# Interface edits in an antibody Fv designed against acylphosphatase

Target, an acylphosphatase from Lactobacillales: MKAVKIIVKGLVQGVGFRYTTKMLADELKIKGKVVNMPDGSVYIEAQSTDEASLEQFIAGVESSPSPAGRVDEMEVSEMKPKEYSRFSVIYR

Starting Fv, with each chain numbered sequentially: VH: QVQLQESGPGLVKPSQTLSLTCSFSGFSLSDDNSGVGWIRQPSGKGLEWLAHIGYNDRKVYNPSLKSRLTISKDTSKNQVSLKITSVTAADTAVYFCAHLIEDLLSFDYWGQGTLVTVSS VL: DIQMTQSTSSLSASVGDRVTITCRASQSLIFFVNWYQQKPGKAVKLLIYYTKNLQSGVPSRFSGSGSGTDYTLTISSLQQEDFATYFCQQLYSVPFTFGQGTKLEIK

A model of the two together, with the target as the first chain:
Amino acid sequence: MKAVKIIVKGLVQGVGFRYTTKMLADELKIKGKVVNMPDGSVYIEAQSTDEASLEQFIAGVESSPSPAGRVDEMEVSEMKPKEYSRFSVIYR
Amino acid sequence: QVQLQESGPGLVKPSQTLSLTCSFSGFSLSDDNSGVGWIRQPSGKGLEWLAHIGYNDRKVYNPSLKSRLTISKDTSKNQVSLKITSVTAADTAVYFCAHLIEDLLSFDYWGQGTLVTVSS
Amino acid sequence: DIQMTQSTSSLSASVGDRVTITCRASQSLIFFVNWYQQKPGKAVKLLIYYTKNLQSGVPSRFSGSGSGTDYTLTISSLQQEDFATYFCQQLYSVPFTFGQGTKLEIK
Repeated sequence: MKAVKIIVKGLVQGVGFRYTTKMLADELKIKGKVVNMPDGSVYIEAQSTDEASLEQFIAGVESSPSPAGRVDEMEVSEMKPKEYSRFSVIYR
Repeated sequence: QVQLQESGPGLVKPSQTLSLTCSFSGFSLSDDNSGVGWIRQPSGKGLEWLAHIGYNDRKVYNPSLKSRLTISKDTSKNQVSLKITSVTAADTAVYFCAHLIEDLLSFDYWGQGTLVTVSS
Repeated sequence: DIQMTQSTSSLSASVGDRVTITCRASQSLIFFVNWYQQKPGKAVKLLIYYTKNLQSGVPSRFSGSGSGTDYTLTISSLQQEDFATYFCQQLYSVPFTFGQGTKLEIK
């Protein structure tokens, strides 16, 4: 099981980014969450037993899963896996 | 139930600023998945999306109009405002505000619209 | 900007007919298309979101389909209340453009 934290900046709020990130995650069988942050960035936790699927997910996020969005910056760091049963959009 | 109502000046002279207000109920802009958008319809023509605003003051503008548009909100009053500067006859239209389901980029409930005429 | 073209501006039909309204995009949209209904004196209604998903409260006689550049709204059995103008909208890129509309009239 590999797990990552992802922070994306750019045009990533107000453009359907969270929902399309979940669509991509579900397609690739990624578990985790996506959250809009107060500073305008989007925070993602993603994990998979399949490293290739996780790499595809990261690449898809960097390219913006929402065509109306644009990722200007992306930071990826490793994290310890959590008990995720699905990929969820988290609302505030 | 979700309801929205536009208010505006009716008549605006060329070169002036058009100001519109959307008053709504049945949702709040403190909801992370709710927004309000503005769409206009010139007489006998199609719909044109102008801008939308959501939770945390995130805003998206039609790029062709961005230099003339300002969208703002007052969350406690359940109001959203739109200003269009330097109006011309091309800005004559019915103006609608609508509730946005932000994750789906979908306008599920619309106001009835308010006519704005730009005339000398 | 992505142009949305509804090649038919007006369509005549009778109650009970199966009606198909088409919308063509100037580039591939990957299912980012909504359909709206507008009647004089009434608020605009969302019918279909993301090409095929029926909005809550919309009758099941409405359906959407399409991919790439070609999208359709279908009414399987036209009812009296369905005479209206129908617009597609793309949500693929800013600005989120609409088609010019197809007016569905009673025959």

All structures and outcomes described here were predicted by computation, and none was verified by measurement.

## 1. Heavy Asn56→Gln

The edit modeled was heavy Asn56→Gln, in CDR-H2, and it appeared to leave binding essentially unaffected. Asparagine had rested against target Pro38 and hydrogen-bonded to its backbone. The longer glutamine kept only the packing, while heavy Leu105 gained contact with target Gly16. The starting design remained the template.

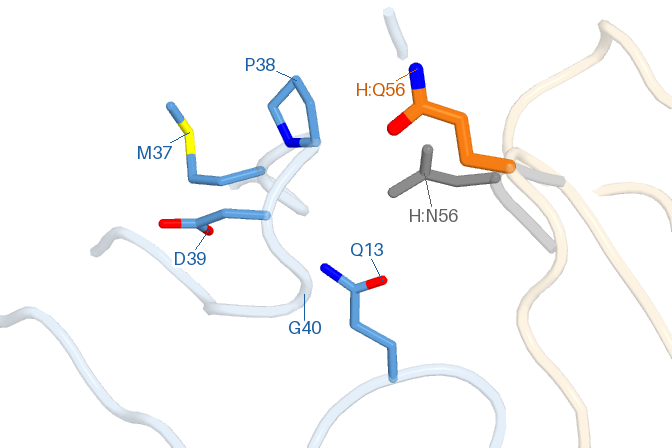
Heavy Asn56→Gln near target Gln13 and Pro38, with the old side chain gray, the new one orange and target residues blue. Each close-up shows one of several predicted models, with close polar atoms joined by dashes; some don't hold up in repeat predictions, and the text doesn't count them.

## 2. Light Val94→Leu

With light Val94→Leu introduced in CDR-L3, the predicted verdict for binding was improvement. Valine had made no consistent contact, and leucine only grazed target Leu11. Heavy Val60 and Leu105, however, now met target Gly14 and Gly16, respectively, suggesting that the larger side chain helped indirectly by adjusting how the Fv sat. This variant became the template.

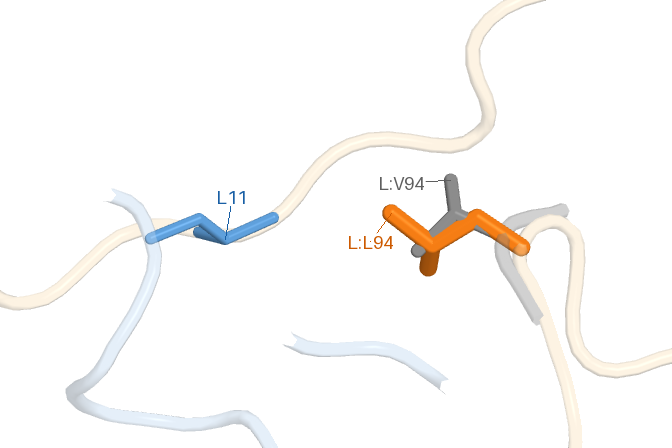
Light Val94→Leu beside target Leu11.

## 3. Light Phe32→Trp

When light Phe32→Trp was made in CDR-L1, the Fv was predicted to bind worse. Phenylalanine had spanned target Thr20 and Pro67, whereas tryptophan retained only Thr20. Light Tyr50 also left target Tyr19, and heavy Asn56 lost its hydrogen bond to target Pro38. The larger ring probably fitted this space poorly.

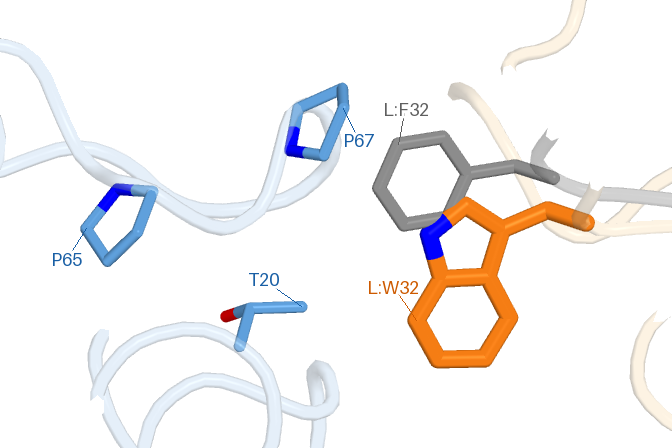
Light Phe32→Trp with target Thr20, Pro65 and Pro67.

## 4. Heavy His52→Tyr/Asp103→Ser/Leu105→Ile

This variant modeled heavy His52→Tyr/Asp103→Ser/Leu105→Ile, which appeared to impair binding severely. In CDR-H2, tyrosine preserved histidine's hydrogen bond to the target Gly14 backbone, and in CDR-H3, isoleucine still covered target Val15 and Gly16. Serine touched target Arg18 but lacked aspartate's salt bridge to it, its hydrogen bond to target Tyr91 and its packing against target Tyr19 and Tyr91. Losing this network was the likeliest cause, although no edit was tested alone.

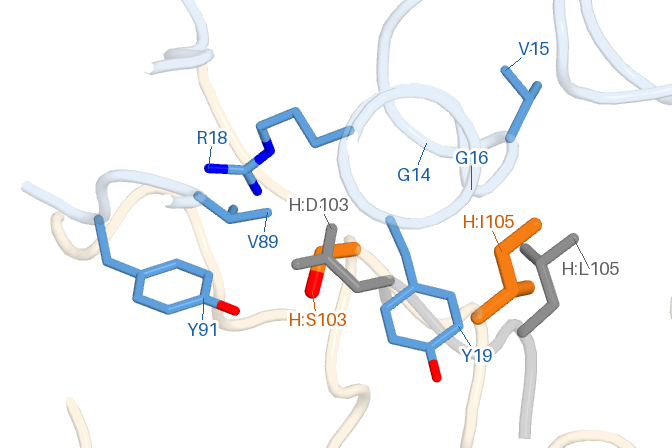
Heavy Asp103→Ser/Leu105→Ile with target Val15, Arg18, Tyr19 and Tyr91.

## 5. Light Tyr92→Asn

For light Tyr92→Asn, in CDR-L3, the computed verdict was no appreciable change in binding. Both residues lay against target Pro67 and formed a backbone-to-backbone hydrogen bond with target Ala68, an interaction that needs no particular side chain. Light Ile30 and Phe31 gained contacts as heavy Val60 lost its own. The template was kept.

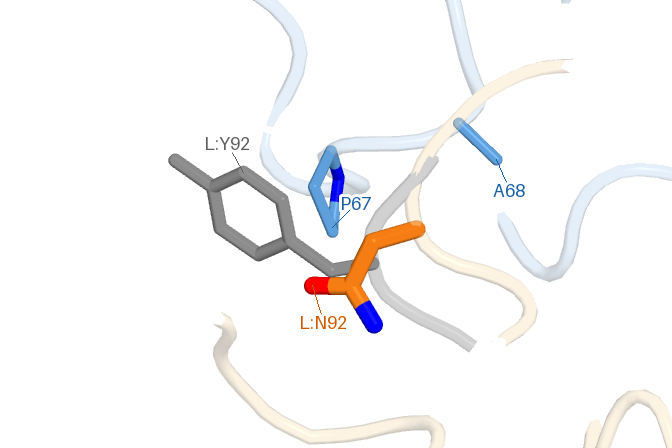
Light Tyr92→Asn beside target Pro67 and Ala68.

## 6. Light Tyr92→Thr

With light Tyr92→Thr, the Fv was expected to bind less well. Threonine retained tyrosine's contacts with target Pro67 and Ala68, but light Phe32 parted from target Pro67, and heavy Asp103 from target Tyr19. The cost therefore seemed to arise from disturbed packing elsewhere.

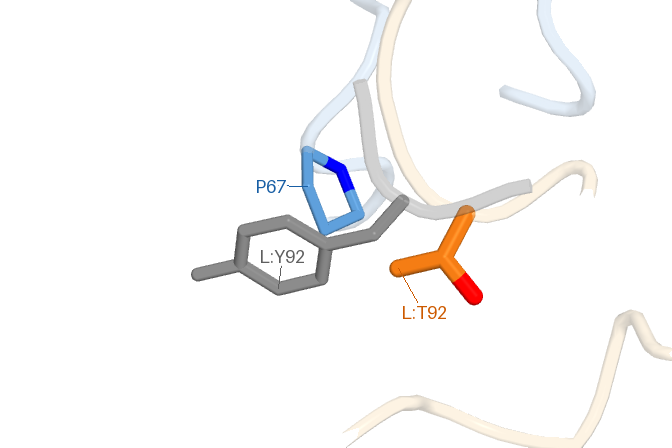
Light Tyr92→Thr beside target Pro67.

## 7. Heavy Glu102→Gly

Modeled next was heavy Glu102→Gly, in CDR-H3, and it appeared to weaken binding greatly. Glutamate had leaned on target Gly14, while glycine merely brushed target Gly16. Heavy Val60 lost target Gly14 too, and heavy Asp103 stopped packing against target Tyr91, though light Phe31 reached target Met23. Glycine's flexibility may have loosened the loop carrying heavy Asp103.

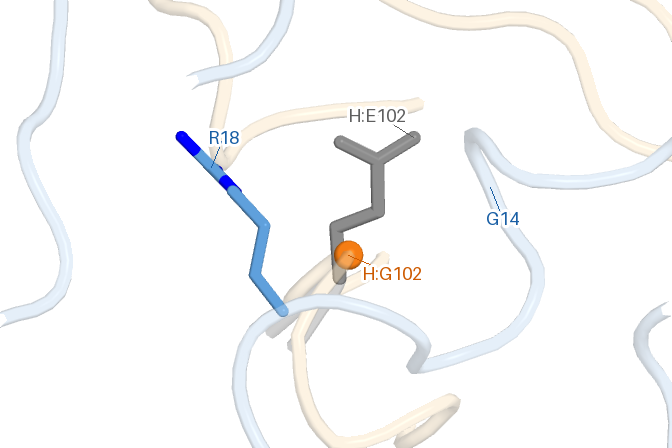
Heavy Glu102→Gly with target Gly14 and Arg18.

## 8. Heavy Asp103→Gln/light Phe32→Ile/light Tyr92→Met

Once heavy Asp103→Gln/light Phe32→Ile/light Tyr92→Met were introduced, the predicted verdict was a large impairment of binding. The Fv could not be placed reliably on the target, so its new contacts were unknown. Removing both the charge facing target Arg18 and the ring spanning target Thr20 and Pro67 plausibly contributed, but the individual effects could not be separated.

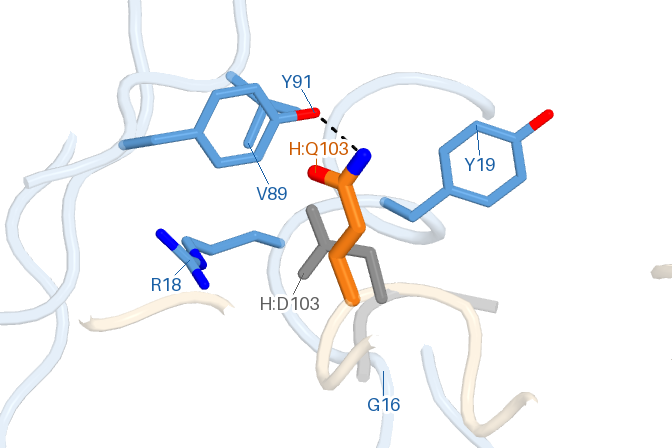
Heavy Asp103→Gln with target Arg18, Tyr19 and Tyr91.

## 9. Heavy Glu102→Leu

After heavy Glu102→Leu, the Fv was predicted to bind more weakly. Leucine maintained the contact with target Gly14 and added a main-chain hydrogen bond to target Gly16. In CDR-H2, heavy Tyr55 gained a hydrogen bond to target Gln13, but heavy Asn56 lost its bond to target Pro38, and heavy Arg58 and Val60 lost packing. Hydrophobic bulk apparently could not replace glutamate.

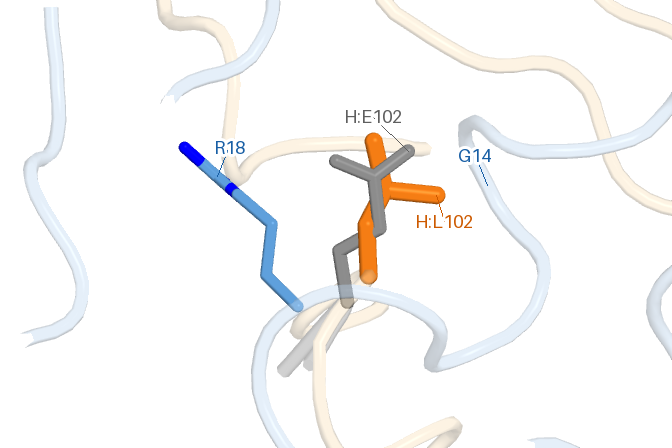
Heavy Glu102→Leu with target Gly14 and Arg18.

## 10. Heavy Asn56→Asp

Here the modeled edit was heavy Asn56→Asp, which appeared to impair binding. Aspartate gave up both the hydrogen bond and the packing at target Pro38 and scarcely reached target Gln13. Glutamine had lost the same bond without penalty, so the lost packing, or a negative charge near backbone carbonyls, was the more probable cause.

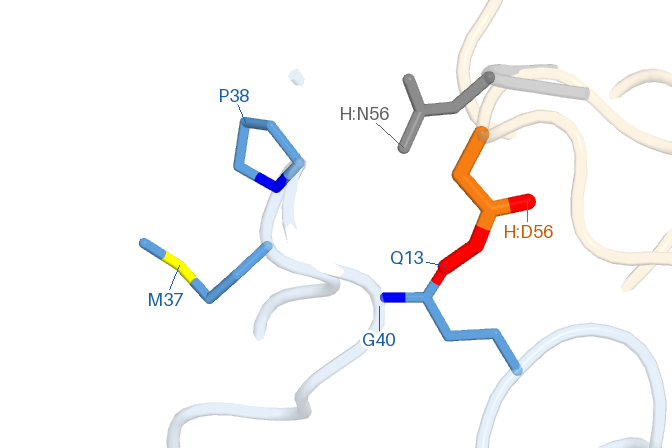
Heavy Asn56→Asp near target Gln13 and Pro38.

## 11. Light Pro95→Leu

With light Pro95→Leu introduced in CDR-L3, the computed verdict was improved binding. Neither residue touched the target consistently. Neighboring light Leu94 now reached target Val15, and light Tyr50 met target Thr20, although heavy His52 and Asn56 lost their bonds to the target backbone and heavy Val60 left target Gly14. Removing proline's constraint may have let the loop settle into better hydrophobic packing. This variant, which retained light Leu94, became the template.

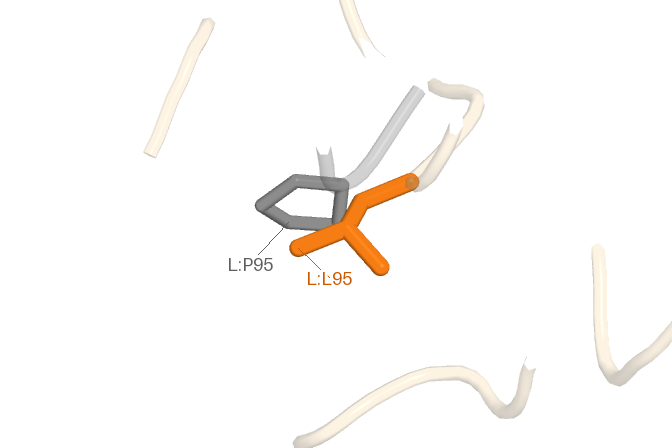
Light Pro95→Leu, with no target residue near enough to be drawn.

## 12. Heavy Glu102→Gly

When heavy Glu102→Gly was made on the new template, the Fv was predicted to bind worse. Packing against target Gly14 gave way to a main-chain hydrogen bond with target Gly16, and heavy Arg58 no longer packed against target Gln13. The penalty was milder than in variant 7, but, as with leucine, the new bond did not appear to compensate for glutamate.

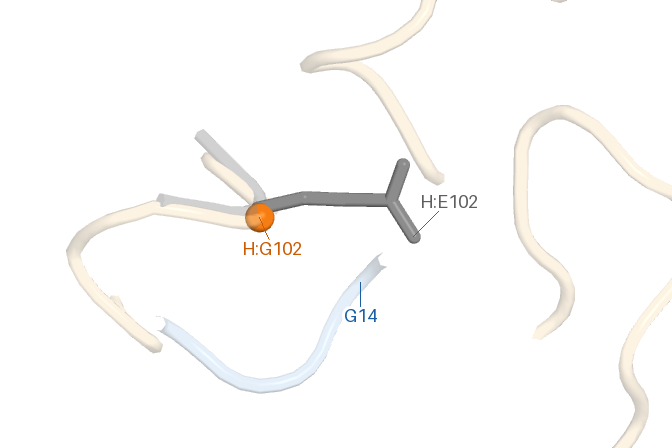
Heavy Glu102→Gly beside target Gly14.

## 13. Light Phe32→Gly

In this case light Phe32→Gly was modeled, and it appeared to reduce binding sharply. Without the ring, the position lost hold of target Thr20 and Pro67, and light Tyr50 also withdrew from target Thr20. Light Phe31 picked up target Ser66, evidently a poor substitute. Together with the tryptophan result, this suggested a space suited to phenylalanine's size.

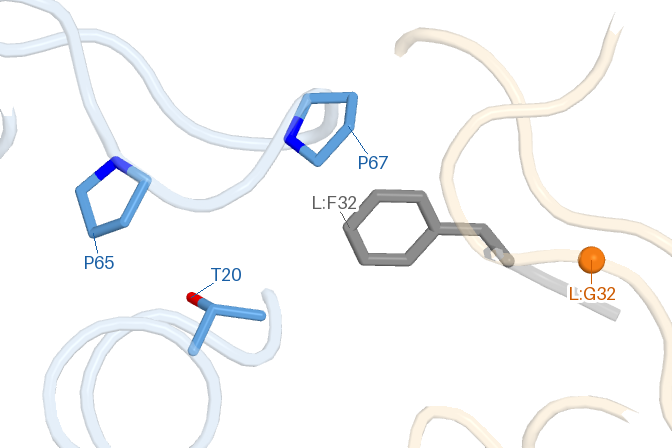
Light Phe32→Gly with target Thr20, Pro65 and Pro67.

## 14. Light Tyr92→Val

For light Tyr92→Val, the predicted verdict was essentially unchanged binding. In this template tyrosine simply rested on target Pro67, and valine made no lasting contact, implying that this packing contributed little. Because valine is also β-branched, branching alone seemed insufficient to explain threonine's penalty, though the templates differed. The edit was not carried forward.

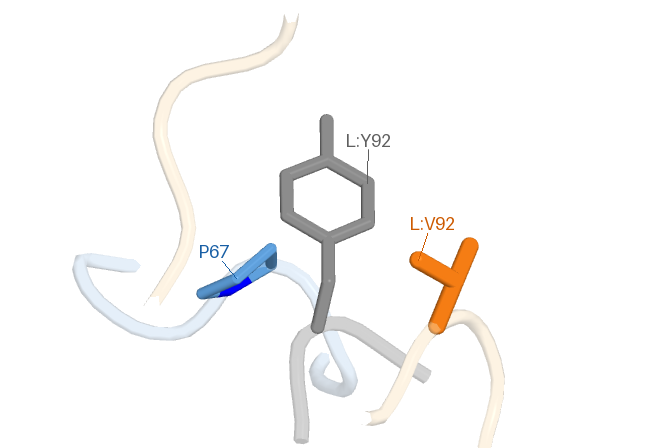
Light Tyr92→Val beside target Pro67.

## 15. Heavy Asn56→Gln/light Phe31→Ile/light Leu91→His

With heavy Asn56→Gln/light Phe31→Ile/light Leu91→His, the Fv was predicted to bind better. Heavy Asn56 had been hydrogen-bonded to target Gln13 in this template, and glutamine bonded to the target Pro38 backbone instead. In CDR-L1, isoleucine settled against target Met23, whereas phenylalanine had lacked a stable partner. Light position 91, in CDR-L3, made no regular contact before or after, and heavy Asp32 gained a hydrogen bond to target Asn36. No single edit could be credited, and all three were kept.

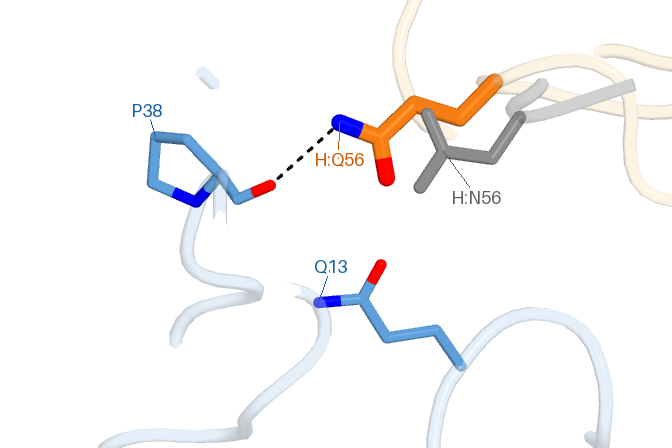
Heavy Asn56→Gln with target Gln13 and Pro38.

## Final design and target preferences

Variant 15 was the best design overall and was predicted to bind far better than the start. It carried heavy Asn56→Gln and light Phe31→Ile/Leu91→His/Val94→Leu/Pro95→Leu.

Final sequence: VH: QVQLQESGPGLVKPSQTLSLTCSFSGFSLSDDNSGVGWIRQPSGKGLEWLAHIGYQDRKVYNPSLKSRLTISKDTSKNQVSLKITSVTAADTAVYFCAHLIEDLLSFDYWGQGTLVTVSS VL: DIQMTQSTSSLSASVGDRVTITCRASQSLIIFVNWYQQKPGKAVKLLIYYTKNLQSGVPSRFSGSGSGTDYTLTISSLQQEDFATYFCQQHYSLLFTFGQGTKLEIK

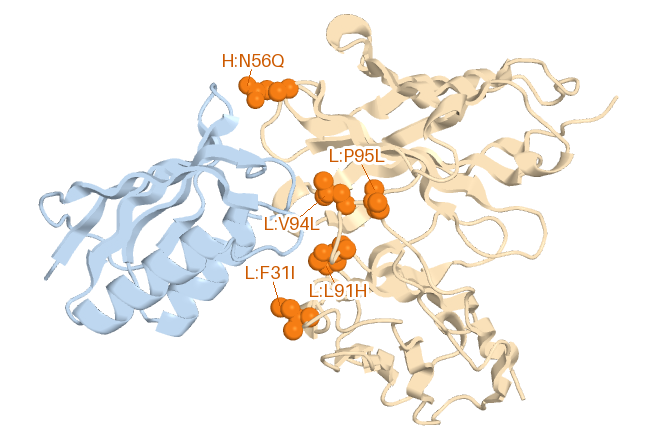
The final complex, with the target pale blue, the Fv pale orange and side chains that differ from the start as orange spheres.

The predictions favored acidic residues around target Arg18, which formed salt bridges with heavy Asp32 and Asp103, the latter also hydrogen-bonding to target Tyr91. They favored glutamate at heavy 102, against target Gly14, and a neutral amide at heavy 56, near target Pro38.

Elsewhere they favored nonpolar side chains of fitting size, most clearly light Phe32 across target Thr20 and Pro67. Heavy Leu104, light Tyr50 and light Ile31 covered the target helix bearing Tyr19 and Met23, while heavy Leu105 and light Leu94 met target Val15. Leucine was preferred at light 94 and 95, probably in part through indirect effects, and light 92 tolerated asparagine or valine.

The predictions disfavored glycine or leucine at heavy 102, glycine or tryptophan at light 32, aspartate at heavy 56 and threonine at light 92. They also argued against replacing heavy Asp103, although that evidence came only from combined edits.